# Minibinder design review: phosphoribosylglycinamide formyltransferase

The target is a bacterial phosphoribosylglycinamide formyltransferase.

Target sequence: MKIAVLLSGSGRTLDNFHEKIAAGLLNASIEVVVSNVVSALGLTKARQYGYPAFPSRSNKETNDILSNYDVELVCLAGYLKLYKPLPQWARRVLNIHPALIPSFCGPGYYGMHVHRAVLKRGVKVSGCTVHFANEVYDEGPIVVQQCVPVFDDDSPETIAGRVFDSECIAYPEAINLIAEKGVDYYWRNLS

Starting binder: RLSLRQEFEILYKNNVTLEEFKEFIRKMFKKNGYDEQDQKEDMGIFVQKWLWFVEDKKEEEAEQ

Here is the predicted structure of the unmutated complex.
């Protein structure tokens, strides 16, 4: 599976993808890395890993950059902008959310707010969700969900760490499943 | 329920000012029960997302 990685920050997910590819646990090749933040550490890491890596000032520039590469999936990896894909990627944008959709999702549910909401509500199970996303289907088909326990003595920070560990398993697994079953398989029930 | 992108499209079409955008975000904070410290930190994040969105929209319109 030929992927693009869009990021705005440190590149923790990029690091995981690189590690999992080297270990044979992610059957993908990273064709290009793009960030809307010129100083993002993730861009520096991408270049150190040997991937083509570019800053981008606009959604149009991002899509122009992606068009120079053979990209089959656009993976959002801590990307803080609202990405608008070209038609060829309309059903090929992948995102990860640090909760079990449909719970704790929607406007305002991002980063630590998710984990604070989990604790406030008192749920005993949390996790992450890898799903397709685009302008038409902001929360498109779910590919993988990974559960983690929520303990009585958890803080938002300890939940965040446990969830991130599960993301590191779930995101590569979702990409491998899409490579095996095809993108159209996951969109078959949305009509 | 509208996505964040759908809300931003509506706000852009209505030519809202930055202060009007901030008021929309404050209403969302209140609805979601954000505390005072979270509201201060998160307003900057949403303003940045909005400015990026507006810049993209203007570039898109200029290229048409």
């Amino acid at each position: 599976m030929k992927i693009a990685v869009l990021l705005s920050g440190s590149g923790r997910t990029l690091d995981n993808f690189h590690e999992k590819i080297a270990a044979g646990l992610l059957n993908a090749s990273i064709e290009v890395v793009v960030s809307n933040v010129v100083s993002a550490l993730g861009l520096t890491k991408a270049r150190q890993y040997g991937y083509p890596a570019f800053p981008s000032r606009s959604n149009k520039e991002t899509n122009d950059i992606l068009s120079n590469y053979d990209v089959e999936l656009v993976c959002l990896a801590g990307y803080l902008k609202l990405y608008k894909p070209l038609p060829q990627w309309a059903r090929r944008v992948l995102n990860i959310h640090p909760a079990l959709i449909p719970s704790f999702c929607g406007p305002g549910y991002y980063g630590m707010h998710v984990h604070r909401a989990v604790l406030k509500r008192g749920v005993k199970v949390s996790g992450c969700t890898v799903h397709f996303a685009n302008e038409v289907y902001d929360e498109g088909p779910i590919v993988v969900q990974q559960c983690v326990p929520v303990f009585d003595d958890d803080s938002p920070e300890t939940i965040a760490g446990r969830v991130f560990d599960s993301e590191c398993i779930a995101y590569p697994e979702a990409i491998n499943l899409i490579a095996e079953k095809g993108v159209d398989y996951y969109w078959r029930n949305l009509s | 329920r509208l996505s964040l992108r759908q809300e931003f499209e509506i706000l852009y079409k209505n030519n809202v000012t930055l202060e009007e955008f901030k008021e929309f975000i404050r209403k969302m904070f209140k609805k979601n029960g954000y505390d005072e410290q979270d509201q201060k930190e998160d307003m900057g994040i949403f303003v940045q997302k909005w400015l990026w969105f507006v810049e993209d929209k203007k570039e898109e319109e200029a290229e048409q």

All structures and binding effects here are computed, not measured, and may be mistaken.

## Design 1: W52K/E63F

With W52K/E63F on the binder, predicted binding falls far below that of the running best, the starting design. Before the edits, both residues reach the target from helix 3: W52 lies against target L80 and K81, and E63 against target K60. The variant cannot be placed reliably. Putting a lysine beside target K81 and removing an acid beside K60 plausibly worsens the charge match, and a broad aromatic surface goes too. Neither edit is tested alone, and both are dropped.

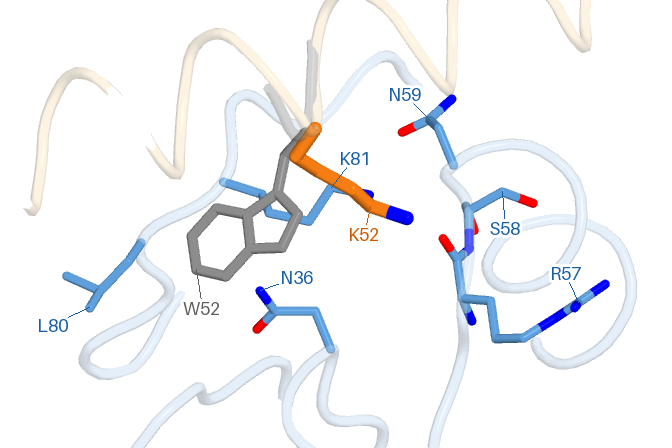
W52K laid onto the earlier pose near target L80 and K81, with the old side chain gray, the new one orange and target residues blue. Only one of the repeated predictions is pictured each time, with dashes for its possible hydrogen bonds; the discussion ignores those that don't recur across predictions.

## Design 2: F24Y/I45L

F24Y/I45L yields a binder predicted to grip the target more firmly than the running best. Binder position 24, in helix 2, has no lasting target contact with either ring. Position 45, in helix 3, rests on target Y110 both before and after. Leucine branches farther from the backbone and generally suits a helix better than isoleucine, but the contacts do not explain the gain. Both edits carry forward.

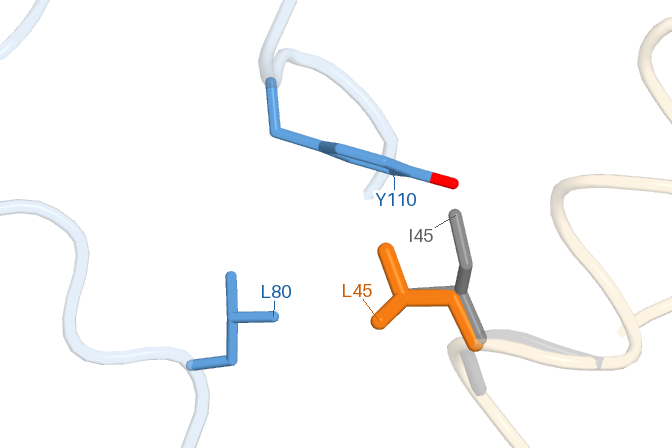
Binder I45L beside target L80 and Y110.

## Design 3: E60Y

For the binder carrying E60Y, modelled association is disfavored relative to the running best. E60, in helix 3, only grazes target K84, and tyrosine finds no steady partner. Even a loosely placed acid may offer useful attraction to that lysine, which a neutral ring cannot match. E60 stays.

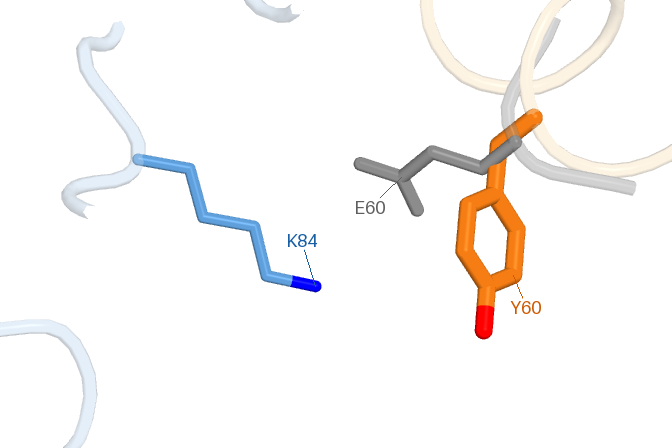
Binder E60Y with target K84.

## Design 4: M28F/V54I

The predicted effect of M28F/V54I is reduced target engagement relative to the running best. In helix 2, M28 touches target G108, while F28 covers both P107 and G108. Binder position 54, in helix 3, stays off the interface, and binder E63 gains a salt bridge to target K60. These added contacts do not account for the decline. The rigid ring or the larger residue at 54 could fit poorly, and neither is kept.

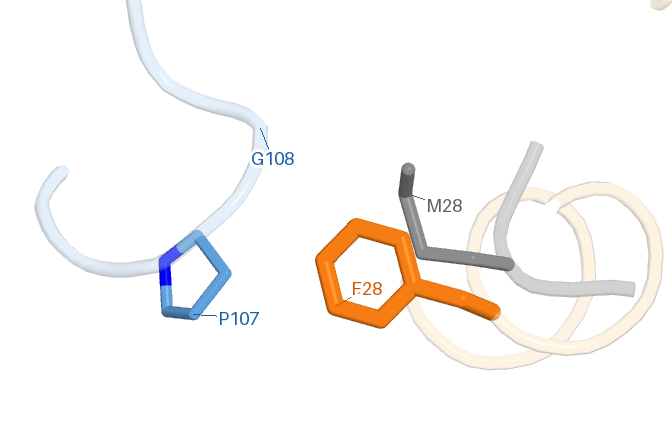
Binder M28F beside target P107 and G108.

## Design 5: D38Y/D56T

The D38Y/D56T change badly hurts predicted binding. Both helix 3 aspartates pair with positive charges in the running best. D38 forms a salt bridge with target R116 and leans on H113, while D56 pairs with target K81 and hydrogen-bonds to the backbone of N59. No dependable bound arrangement emerges for the variant. Losing charge pairs at widely separated points is a likely cause, though their shares are unknown. Both aspartates stay.

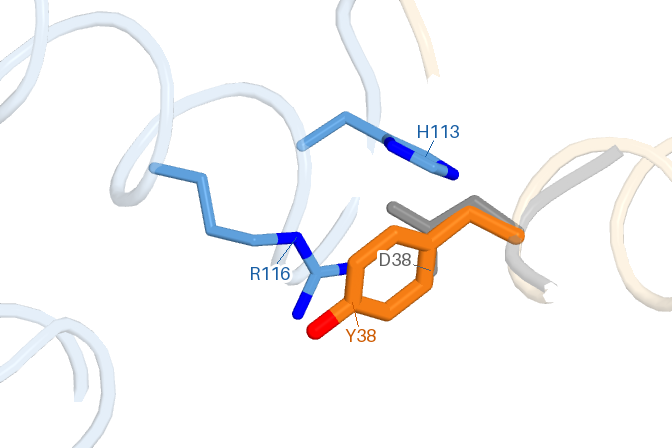
Binder D38Y laid onto the earlier pose, with target H113 and R116.

## Design 6: F8R

With F8R on the binder, computed binding is down against the running best. F8, in helix 1, sits against target L82, whereas the arginine variant has no clear placement. A charged, flexible side chain is probably a poor substitute for a nonpolar ring beside leucine. F8 is retained.

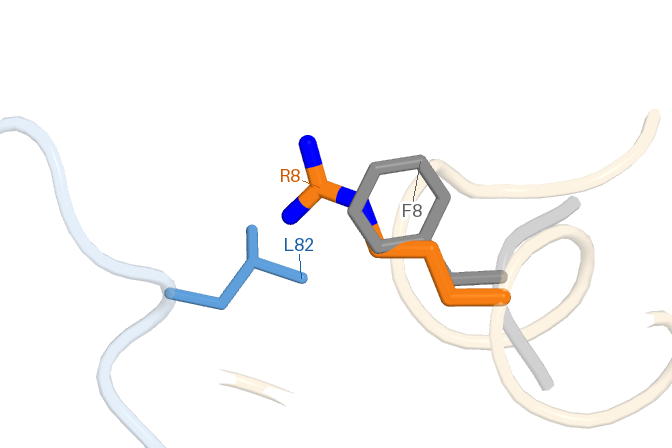
Binder F8R with target L82.

## Design 7: R5W/K49M/L51E

R5W/K49M/L51E yields a binder expected to hold the target more firmly than the running best. In helix 1, R5 hydrogen-bonds to the backbone of target L82 and Y83; W5 instead lies across L80, K81 and L82. In helix 3, K49 hydrogen-bonds to the backbone of target L80, which M49 merely brushes. Binder position 51 stays clear of the target.

Elsewhere, binder W52 gains contact with target V37, binder F53 meets target L82, and binder R1 forms a salt bridge with target E139. Binder F8, D42 and L45 lose their packing against target L82, H113 and Y110, respectively. More nonpolar surface around the target's leucines may outweigh those losses, but no single edit can be credited. All three carry forward.

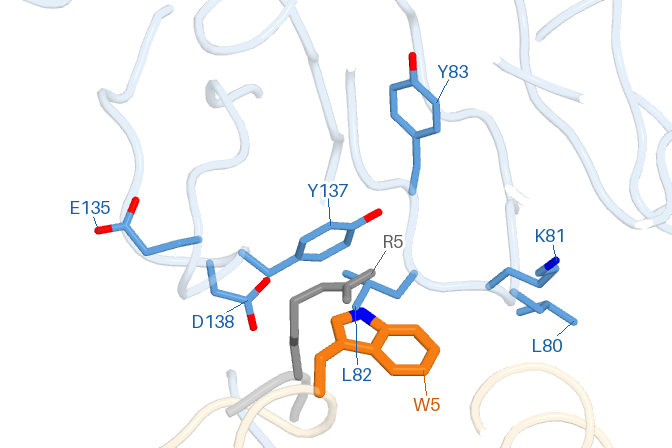
Binder R5W with target L80, K81, L82, Y83 and E135.

## Design 8: W5Y

For the binder carrying W5Y, predicted association is favored over the running best. The binder shifts, and the ring leaves target L80 and K81 to rest on L82, K84 and E135. Binder S3 gains a hydrogen bond to the target E135 backbone and contact with V136, while binder L4 reaches target L82. Binder R1 loses its salt bridge, and binder D42 loses its hold on target Y110. The smaller ring with its polar tip may suit this mixed surface and let the binder's N-terminus settle. Y5 is kept.

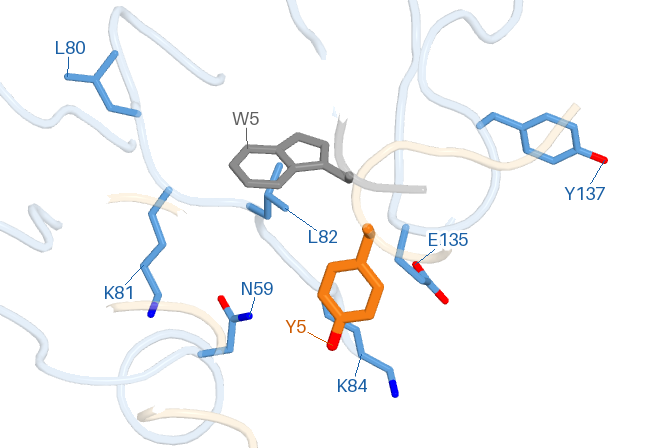
Binder W5Y with target L80, K81, L82, K84 and E135.

## Design 9: Q6Y/F8I

Under Q6Y/F8I, modelled target engagement is sharply reduced relative to the running best. In helix 1, Q6 skims target E135 and V136, and F8 is by now back against target L82. Neither replacement keeps a stable contact. The binder moves, undoing the hydrogen bond from its S3 and the packing of its L4, and new contacts with target L80 and G106 do not compensate. Isoleucine may lack the ring's reach, although Q6Y could also contribute. Both are discarded.

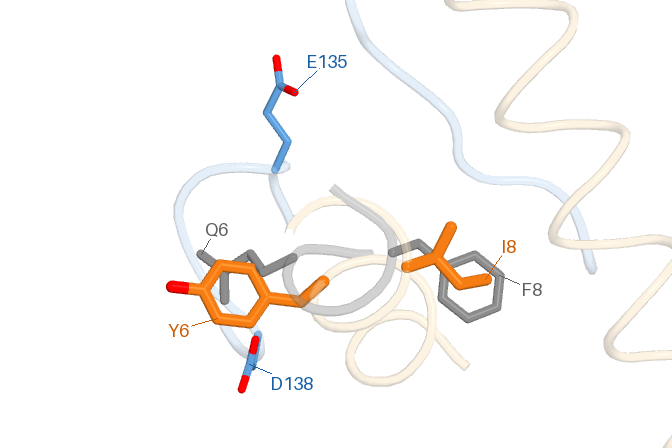
Q6Y/F8I with target E135 and D138, the old binder laid onto the new pose.

## Design 10: Y5L/F8M

The Y5L/F8M change is predicted to hurt binding severely. Binder L5 keeps target L82 but trades K84 and E135 for Y137, and M8 loses the contact F8 makes with target L82. In the altered pose, binder D42 regains target Y110, but binder S3 and L4 lose their hydrogen bonds to target E135 and D138. Hydrophobicity alone seems insufficient for this pair of helix 1 positions, suggesting that ring shape matters. Neither edit is kept.

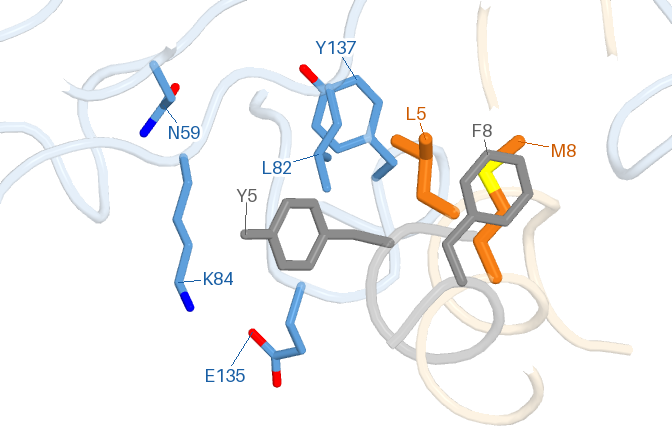
Binder Y5L/F8M with target L82, K84, E135 and Y137.

## Design 11: M28L

With M28L on the binder, predicted binding is about level with the running best. Methionine touches target P107 and G108, and leucine only P107. This helix 2 position apparently tolerates another medium-sized nonpolar residue, even without the G108 contact. The running best keeps M28.

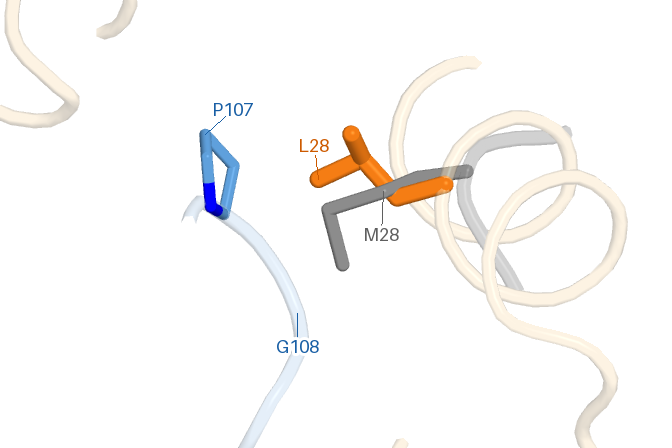
Binder M28L beside target P107 and G108.

## Design 12: F8A/L45A

F8A/L45A yields a binder computed to grip far less firmly than the running best. Binder F8 covers target L82, and binder L45 spans target L80 and Y110. With both cut back to methyl groups, the binder's position becomes uncertain. The edits probably strip hydrophobic packing from both helix 1 and helix 3 and may loosen the fold as well. Both are dropped.

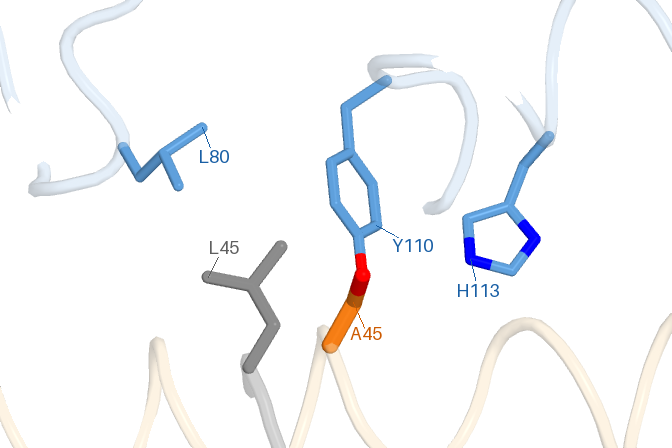
Binder L45A with target L80, Y110 and H113.

## Design 13: S3H

For the binder carrying S3H, predicted association is strongly disfavored relative to the running best. S3, in the N-terminal loop, hydrogen-bonds to the target E135 backbone and touches V136. Histidine instead meets target G106 and P107 and hydrogen-bonds to D138. As the binder repositions, its L4 loses target L82 and D138, and its Y5 loses target K84. The larger side chain likely cannot fit where serine does, so its new contacts come at its neighbors' expense. S3 stays.

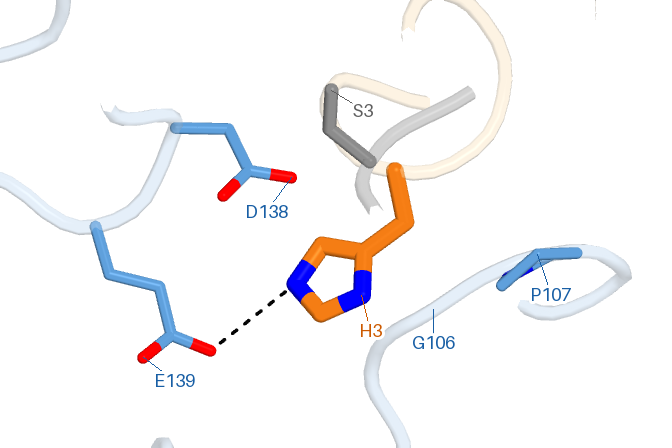
S3H with target G106, P107 and D138, the old binder laid onto the new pose.

## Design 14: E55D/K57M

The computed effect of E55D/K57M is improved target engagement relative to the running best. Neither helix 3 position holds a target contact before or after. Binder Y5 loses its packing on target L82, and binder W52 loses a backbone hydrogen bond to target K81. The contacts leave the gain unexplained, though an indirect effect on the helix is possible. Both edits carry forward.

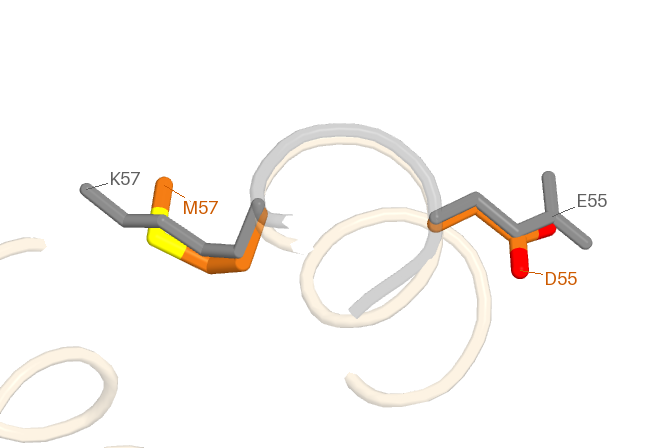
Binder E55D/K57M, with no target residue near enough to draw.

## Design 15: N32I/Y34L/F46I

The N32I/Y34L/F46I change greatly hurts predicted binding. Binder N32, in helix 2, and Y34, in the following loop, hydrogen-bond to the backbones of target P107 and G108, respectively. Their replacements offer only packing: I32 against target G108 and Y109, and L34 against target H113 and R116. Binder position 46, in helix 3, still meets target Y110. The pose also changes, breaking the hydrogen bonds of binder S3 and L4. Losing the polar links to the target loop is a plausible cause, but the edits are not separated. None is kept.

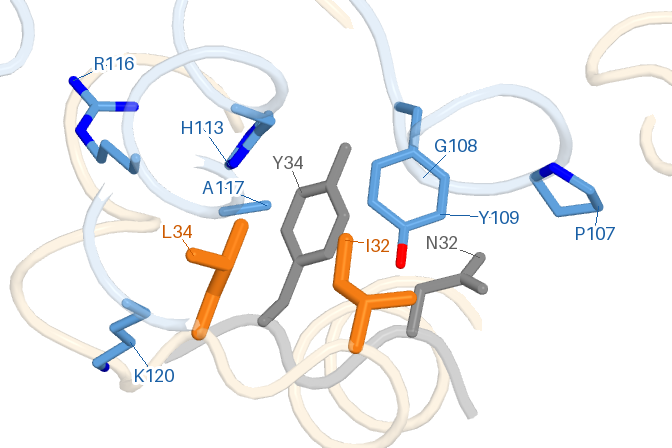
Binder Y34L and N32I with target P107, G108, Y109, H113 and R116.

## R5Y/F24Y/I45L/K49M/L51E/E55D/K57M together

Design 14, which accumulates these edits, is the overall best. It is predicted to bind far better than the start, with a confidently modelled interface.

Final binder: RLSLYQEFEILYKNNVTLEEFKEYIRKMFKKNGYDEQDQKEDMGLFVQMWEWFVDDMKEEEAEQ

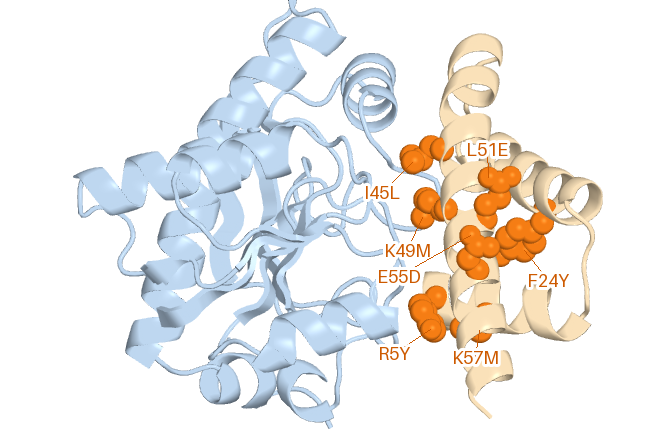
The final complex, with the target pale blue, the binder pale orange and side chains that differ from the start as orange spheres.

The predictions favor substantial nonpolar side chains over target L80, L82 and Y110, supplied by binder L4, F8, L45, F46, M49 and W52. At binder position 5, tyrosine outperforms tryptophan and lies against target K84 and E135. Position 28 accepts methionine or leucine beside target P107.

Around this packing, the favored binders offer hydrogen bonds to the target's loop backbone: a small S3 for target E135, and N32 and Y34 for target P107 and G108. They also place acids by the target's positive charges, with binder D38 at target R116 and binder D56 at target K81, and they keep glutamate over tyrosine at position 60.

The predictions argue against a bulky residue such as histidine at binder position 3, and against replacing F8, since every design that does so fares worse. They also disfavor removing W52, the salt-bridging aspartates or the polar groups at 32 and 34, although that evidence comes from combined edits. Positions off the interface deserve attention, and added contacts alone do not guarantee stronger predicted binding.